# Shaping a nanobody against a DUF169 protein

The surface this nanobody covers belongs to a DUF169 domain-containing protein from Bacillota. It is a patch of helices and loops, where greasy side chains lie among charged and polar ones. Every structure and outcome here comes from computational prediction and may not match real binding.

The target: MLTIKECNEYGRKLKELLLLRYEPIAMKLLENEEQVPEGAVRPKKDLGIHLALCQAFAMVRRQRTCLAMLKEDHWCVWPLISFGLVEIREGEDYYDKVVTANFVEDPEKAKEFFAKSYPRLEYGSYAGLVMAPLATAGFVPDLVLVYLRPAQLRSMLMSVKYKTGELLECKLDSVDSCVHSTIPVIKNGKYNVTVPDPGEYERGLTDEDEMIFSIPGNKLAELVEGLILIEKRGFGFKQLFMEMYTDFPRPLFYNDLFKMWRLDEGEIWKR

The starting nanobody: EVQLVESGGGLVQAGGSLRLSCVASGIISEGTIIAWYRQPPGNERDWVATIWGGEIAYADSVKGRFTVSRDNAKNTLYLQMNSLEPEDTATYYCWDASRHIWGQGTLVTVSS

Modelled complex:
Amino acid sequence: MLTIKECNEYGRKLKELLLLRYEPIAMKLLENEEQVPEGAVRPKKDLGIHLALCQAFAMVRRQRTCLAMLKEDHWCVWPLISFGLVEIREGEDYYDKVVTANFVEDPEKAKEFFAKSYPRLEYGSYAGLVMAPLATAGFVPDLVLVYLRPAQLRSMLMSVKYKTGELLECKLDSVDSCVHSTIPVIKNGKYNVTVPDPGEYERGLTDEDEMIFSIPGNKLAELVEGLILIEKRGFGFKQLFMEMYTDFPRPLFYNDLFKMWRLDEGEIWKR
Amino acid sequence: EVQLVESGGGLVQAGGSLRLSCVASGIISEGTIIAWYRQPPGNERDWVATIWGGEIAYADSVKGRFTVSRDNAKNTLYLQMNSLEPEDTATYYCWDASRHIWGQGTLVTVSS
């Protein structure tokens, strides 16, 4: 089990290893309001406002704010539904608000999508969540979100493959990135990659070239260790050249393969 | 690194007006959430108003009487308090919610 101090160190290490622009976000589910840490900002109670969850993510990663989001703090309905903070009642007209307005043309397909594909926790399992920069969080996270660019994501994926020997599989949606970056990870304990939704760009201060990488809390150490190991092997994150060369020196094992395939035989093949 | 300094408090009769200033020593950006709080004598701090980007929210007790504004060139927030009542007597603080930084406060006393 990770300590708070170890988690904070991993937060600093992630920024260092990947040259991240913004803070990795630590998140923890709260069973009740009494579990809200001292000093965590409550948007409604402390500031008289509501936040979309993507706005809360921005405050944490960009402004280094510790926030708690309980039912009354949310601006957006989808985290309320997905984190199980409100009960979905039979006959409520929520399909017009998510599935028939702009997202799924056929009402029956919209109903099927919501029933089988829309990620959510059981109503009443939790009272809300707390978020803070991973490097300074006062809690051990249930998951970590990292806003990053594709080149940084590549390094994350290299660490995953290095440690597990497997490719990462993800389902992508065009909307509700605050739901998809969190709820599936909480439920299945697997890494996830999420494309920021329109709200991220409109009000969440997300850069156009960013994606969201989600790390289960119990895989944080393994991921960071993998990043360190791939760096030591010469495959760490690096800023790329903007120039093109031909005939780069090959990685050493390429020479063995070219010899095995007989592609370096004869003088006309030599370089 | 950011410090907040409130000023403009004083004694005023009921029905009067005061304008408080909150000056920041560091840069305040559009993403920074700043709130005004007040602490009546012998009581806990109460939320008064919040400004975030172009959005402003007010506590019900001050709506219509208090106005928040920002001067980005001076890194200054203002709290214009009109139609003051004795219940508005308090030490007024500004708070950078993002950085958890409080100013030292400025006392407003409203006499009947």

Numbering runs sequentially along each chain and follows no antibody scheme. At the start, the target's Leu47 is surrounded by the binder's Ile33 in CDR1, Thr50 in CDR2, Trp95 and Ala97 in CDR3, and Trp47 in the framework. The binder's Tyr37 and His100 hydrogen-bond to the target backbone at Asp46 and Gly39, respectively. Each step makes one or more swaps in the best design so far.

## A97V + S98G

If A97V + S98G were the only difference from the starting design, would binding remain the same? No, it is predicted to decrease.

Both swaps are in CDR3, where Ala97 rests against the target's Leu47 and Ser98 against its Gln63. Valine adds bulk, while glycine removes a side chain and loosens the backbone. The variant cannot be placed reliably on the target, so no new contacts explain the loss. We keep the starting design.

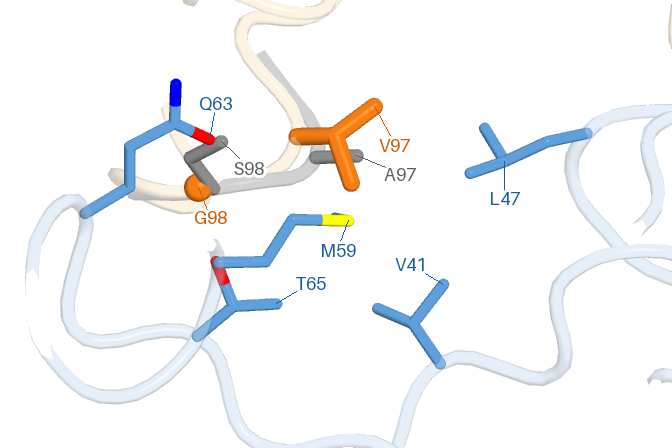
A97V + S98G near the target's Leu47 and Gln63, with old side chains in gray, new ones in orange and target residues in blue. The close-ups each come from a single predicted structure, whose polar contacts are dashed; only those that persist from model to model count as bonds in the text.

## G31E + T32E + S98G

Is G31E + T32E + S98G affinity-enhancing, affinity-reducing or affinity-neutral? It is predicted to be about neutral.

In CDR1, Gly31 only brushes the target's Gln63, whereas Glu31 forms a salt bridge with its Arg62 and leans on its Leu205. Glu32 grazes Gln63 just as threonine does. Gly98 trades serine's contact with Gln63 for a backbone hydrogen bond to the target's Thr65. Elsewhere, the binder's Thr50 reaches the target's Ile49, but His100 loses its bond to Gly39. Gains and losses may cancel, and the starting design stays.

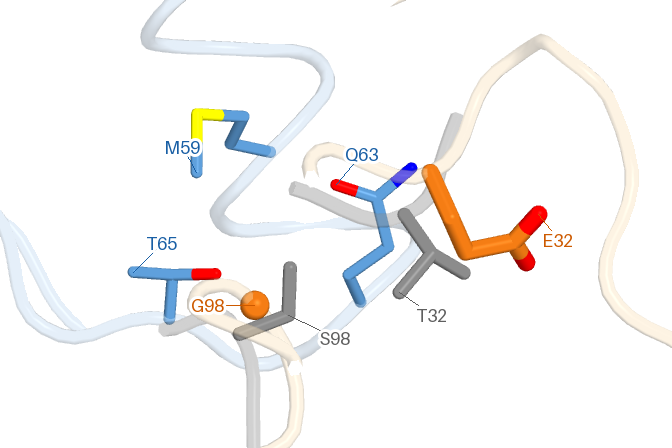
The S98G and T32E swaps, shown with the target's Met59, Gln63 and Thr65.

## T32D + T50L + W52Y

Would T32D + T50L + W52Y be a gain or a loss for binding? A large predicted loss.

The binder's Thr32 hardly meets the target, but the CDR2 residues are well engaged. Thr50 touches the target's Leu47 and hydrogen-bonds to its backbone, and Trp52 covers its Leu51 and Gln55. Leucine has no hydroxyl for that bond, and tyrosine offers a smaller ring. These are plausible causes, but no dependable binding geometry emerges to check them against. We drop all three swaps.

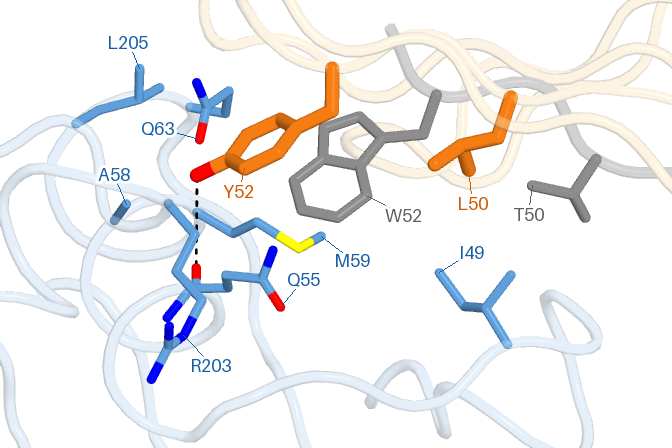
W52Y and T50L, with target residues including Ile49, Gln55 and Met59.

## W95N + S98K

Is W95N + S98K predicted to improve on the best design so far? No, it is a long step backward.

Trp95 in CDR3 spreads across the target's Val41, Asp46 and Leu47, an area that a small, polar asparagine could hardly cover. Lysine at binder position 98 brings a long, positive side chain toward the target's Arg62 and Arg64. Either could hurt, and the model finds no convincing fit. Neither swap is kept.

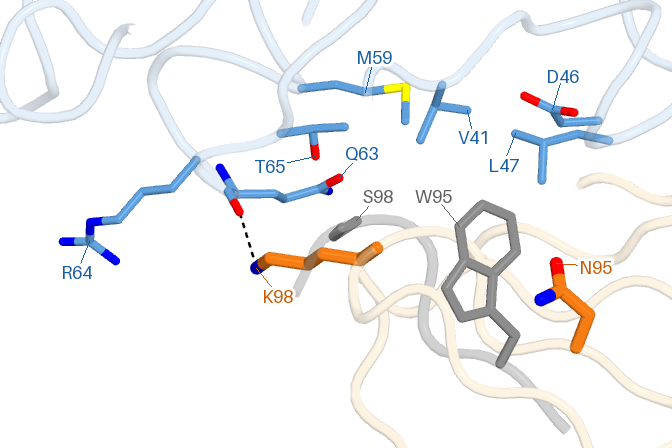
S98K and W95N, with target residues including Val41, Asp46, Leu47 and Gln63.

## G31D + I33V

Should G31D + I33V be avoided? No, it is predicted to boost binding.

Where glycine offers almost nothing, the binder's Asp31 makes a salt bridge with the target's Arg62, hydrogen-bonds to its Gln63, and nestles against Gln63 and Leu205. Val33 preserves isoleucine's contacts with the target's Leu47 and Met59. The acid looks like the natural explanation, but the swaps come together, and Glu31 made the same bridge earlier with no net gain. Both swaps carry forward.

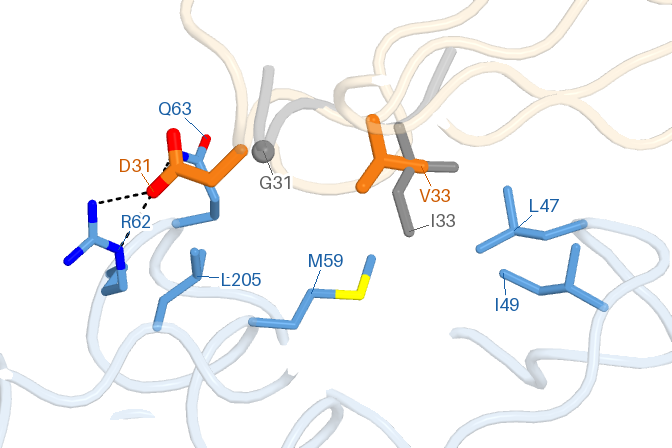
G31D and I33V, with target residues including Leu47, Met59, Arg62 and Gln63.

## S98K + R99E

Does S98K + R99E improve binding, or is it a liability? It is a serious predicted liability.

The binder's Ser98 now sits against the target's Gln63 and Thr65 and hydrogen-bonds to the latter, while Arg99 just skims Gln63. An acid at 99 might seem to suit the target's arginines, yet the variant has no trustworthy placement. Lys98 has now appeared in two heavy losses, which makes it a suspect without isolating it. We set both swaps aside.

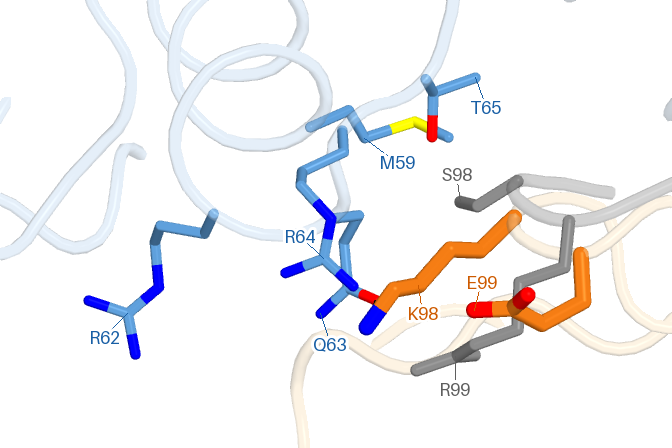
S98K and R99E beside target residues including Gln63, Arg64 and Thr65.

## E55I

With E55I as the only change, would binding stay the same? No, it is predicted to increase.

The binder's Glu55, in CDR2, has no lasting contact with the target, and isoleucine there lightly touches the target's Ile49. The binder's Trp52 also gains the target's Met59, and Ser98 bonds to the backbone of Gln63, although Asp31 loses a hydrogen bond to Gln63 and its contact with Leu205. This swap stands alone, so it earns the credit. A greasy side chain probably suits Ile49 better than a charge, though so light a touch may not be the whole explanation. Ile55 is kept.

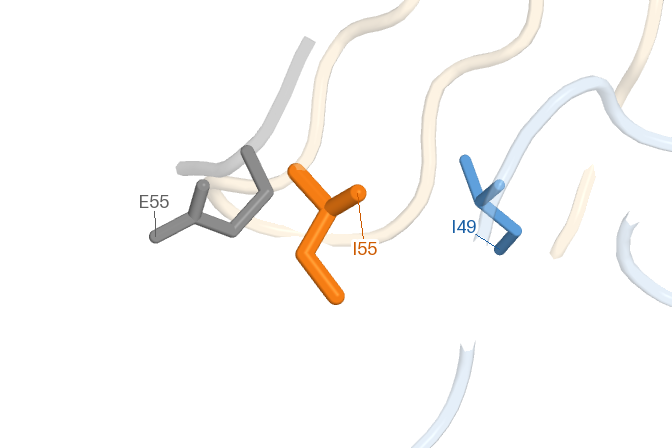
E55I next to the target's Ile49.

## W95Y + S98G

Where does W95Y + S98G belong: enhancing, reducing or neutral for affinity? It is predicted to be strongly reducing.

The binder's Tyr95 still meets the target's Asp46 but lets go of Val41. Gly98 gives up serine's hydrogen bonds to the target's Gln63 and Thr65 and only brushes Gly39 and Val41, while His100 loses its bond to Gly39. CDR3 seems to lose much of its grip, perhaps partly because tyrosine cannot span what tryptophan does. The best design so far is unchanged.

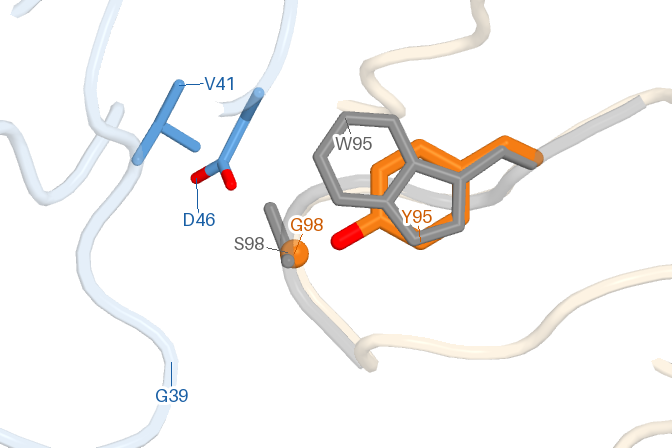
S98G and W95Y with the target's Gly39, Val41 and Asp46, the old binder laid onto the new pose.

## D31N + S98I

Is D31N + S98I a gain or a loss? The prediction is a heavy loss.

Asparagine has aspartate's shape without its charge, so binder position 31 still hydrogen-bonds to the target's Gln63 but loses the bridge to Arg62. Ile98 touches the target's Thr65 but lacks serine's hydrogen bonds. The binder's Trp52 picks up the target's Ile49, while Val33 slips off Met59. Poorer polar pairing around Gln63 may be responsible, and we keep neither swap.

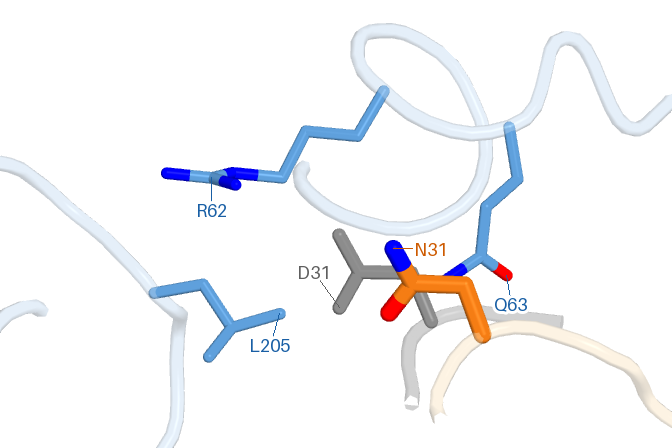
D31N with the target's Arg62, Gln63 and Leu205.

## W52L + W95N

Would W52L + W95N be expected to improve on the best design so far? No, it falls far behind.

Trp52 lies across the target's Leu51, Gln55 and Met59, whereas leucine only grazes Ile49, Leu51 and Met59. Asn95 holds no steady contact where tryptophan covers the target's Val41 and Asp46. The binder's Asp31 and Ser98 also lose backbone-mediated bonds with the target's Gln63. The broad rings may therefore help seat their neighbours too. Both tryptophans stay.

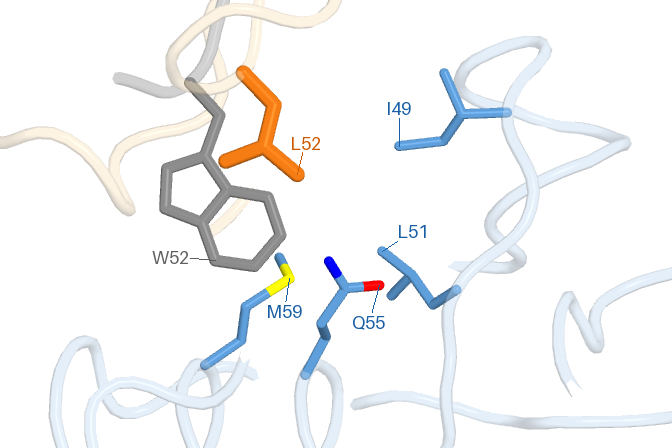
W52L with the target's Ile49, Leu51, Gln55 and Met59.

## D31E + A97V

Is D31E + A97V a pair to avoid? No, it strengthens predicted binding.

The binder's longer Glu31 keeps the bridge to the target's Arg62 and the backbone bond to Gln63, and adds a further hydrogen bond to Gln63. Val97 settles against the target's Val41 and Leu47, which alanine by now scarcely reaches, although Val33 loses Leu47. Valine plausibly fills this greasy spot better. It also featured in the opening loss, so its value may depend on its neighbours. Both swaps carry forward.

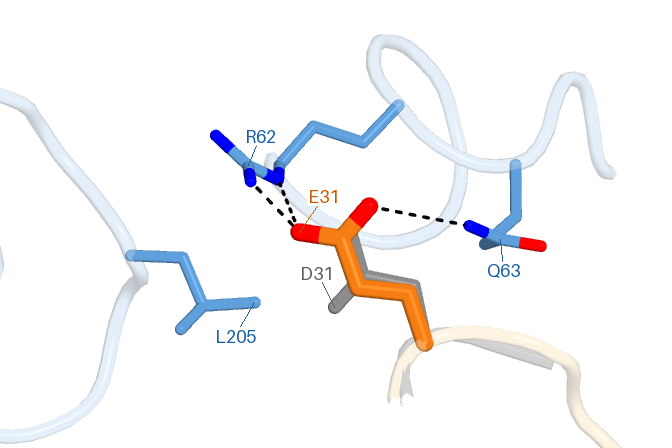
D31E with the target's Arg62, Gln63 and Leu205.

## S29V + T32E + S98G

Does S29V + T32E + S98G help binding or hinder it? It is predicted to help.

The swapped residues themselves hardly explain why. Binder position 29, in CDR1, has no steady contact before or after, and position 32 still just grazes the target's Gln63. Gly98 surrenders serine's hydrogen bonds and only skims the target's Gln63, Arg64 and Thr65, and Glu31 loses its salt bridge. The gains lie elsewhere: the binder's Val33 and Trp52 close onto Gln63, with Trp52 hydrogen-bonding to it. The loops may have resettled around that glutamine, though Gly98 brought no gain in its earlier combinations. All three swaps are kept.

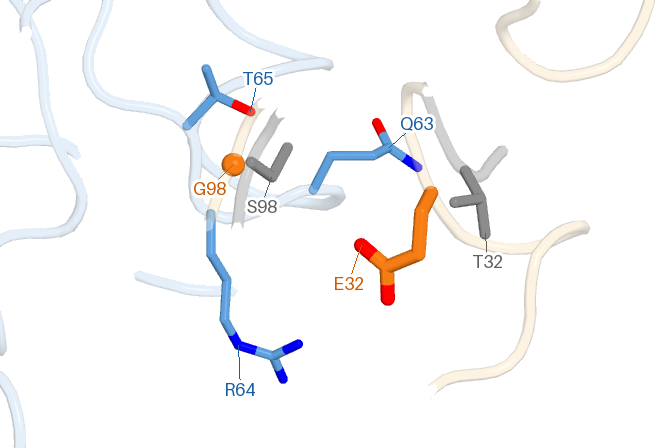
S98G and T32E with the target's Gln63, Arg64 and Thr65.

## E32H + H100N

If only E32H + H100N changed, would binding hold steady? No, it is predicted to fall sharply.

His32 brushes the target's Gln63 much as glutamate does. In CDR3, His100 rests on the target's Gly39 and bonds to its backbone, while Asn100 finds no stable partner. Trp52 also loses its hold on the target's Gln55 and Gln63. A flat ring may suit the exposed backbone at a glycine, though the lost charge at 32 could matter too. We discard the pair.

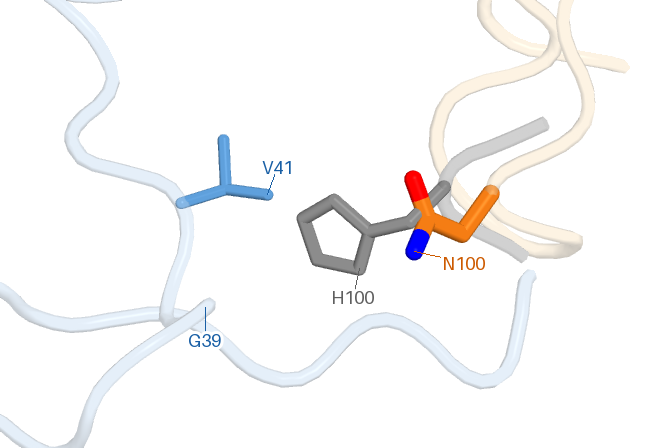
H100N with the target's Gly39 and Val41.

## T50L + W52L

How should we classify the effect of T50L + W52L on affinity? It is predicted to be strongly reducing.

The binder's Thr50 bonds to the backbone of the target's Leu47, and Trp52 now covers its Gln55, Met59 and Gln63, hydrogen-bonding to the last. Leucine side chains can make neither bond, and the model cannot settle on a placement. As with the earlier swaps at these positions, the result suggests that greasiness alone is not enough. Thr50 and Trp52 remain.

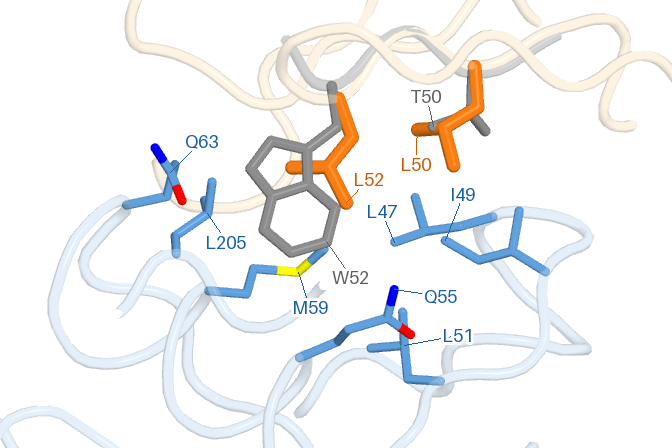
W52L and T50L with target residues including Leu47, Gln55, Met59 and Gln63, the variant laid onto the earlier design's pose.

## V33P + G98Y

Would V33P + G98Y bring a gain or a loss? A large loss, by the prediction.

The whole binder shifts. Pro33 meets the target's Val41 and Leu47 in place of valine's Met59 and Gln63, and Tyr98 lands on Val41, away from glycine's spot beside Gln63. The binder's Trp52 finds the target's Leu47 and Thr65, and Ile55 presses on Ile49, but Trp52 leaves Gln55, and both it and Glu31 lose their bonds to Gln63. A rigid proline, a bulky tyrosine or both may prevent the earlier fit. Neither is kept.

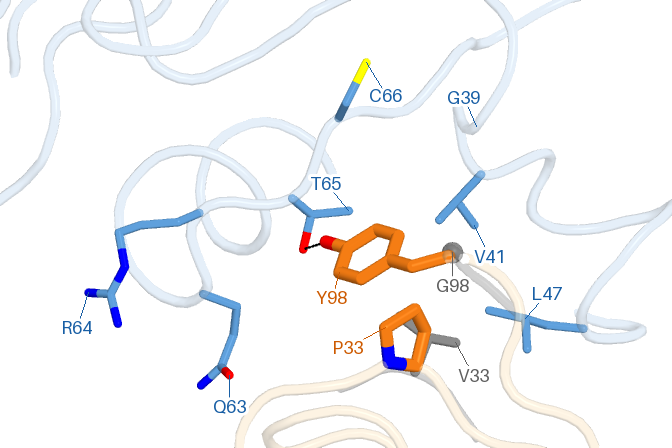
G98Y and V33P with target residues including Val41, Leu47 and Gln63, the old binder laid onto the new pose.

## The resulting design

The best design overall carries S29V + G31E + T32E + I33V + E55I + A97V + S98G. It is predicted to bind far better than the start, and its interface is modelled with confidence.

Its sequence: EVQLVESGGGLVQAGGSLRLSCVASGIIVEEEVIAWYRQPPGNERDWVATIWGGIIAYADSVKGRFTVSRDNAKNTLYLQMNSLEPEDTATYYCWDVGRHIWGQGTLVTVSS

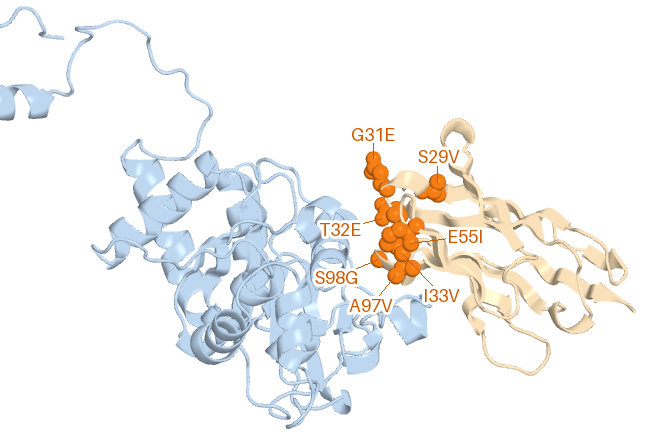
The whole final complex, with the target in pale blue, the binder in pale orange and side chains that differ from the start as orange spheres.

## What this target wants

The predictions favor a binder that holds both the target's Leu47 loop region and its Gln63. The binder's Trp47, Thr50 and Val97 gather around Leu47, with Thr50 supplying a hydroxyl for its backbone. Tyr37 and His100 bond to the target backbone at Asp46 and Gly39. Around Gln63, the favored binder residues are a broad, hydrogen-bonding tryptophan at 52, a compact hydrophobic residue at 33 and an acid at 31, although the salt bridge to the target's Arg62 does not survive in the final design.

The predictions also favor isoleucine over glutamate at binder position 55, a retained tryptophan at 95, and a small serine or glycine at 98, depending on context. The binder's Arg99 ends up close to the like-charged Arg64 of the target, but the only variant that reverses its charge fares badly.

The predictions argue against shrinking the tryptophans at 52 and 95, putting leucine at 50, replacing His100 with asparagine, or placing lysine, isoleucine or tyrosine at 98. Each of these swaps came with others, as did the disfavored Asn31 and Pro33, so the warnings apply most firmly to the combinations tried.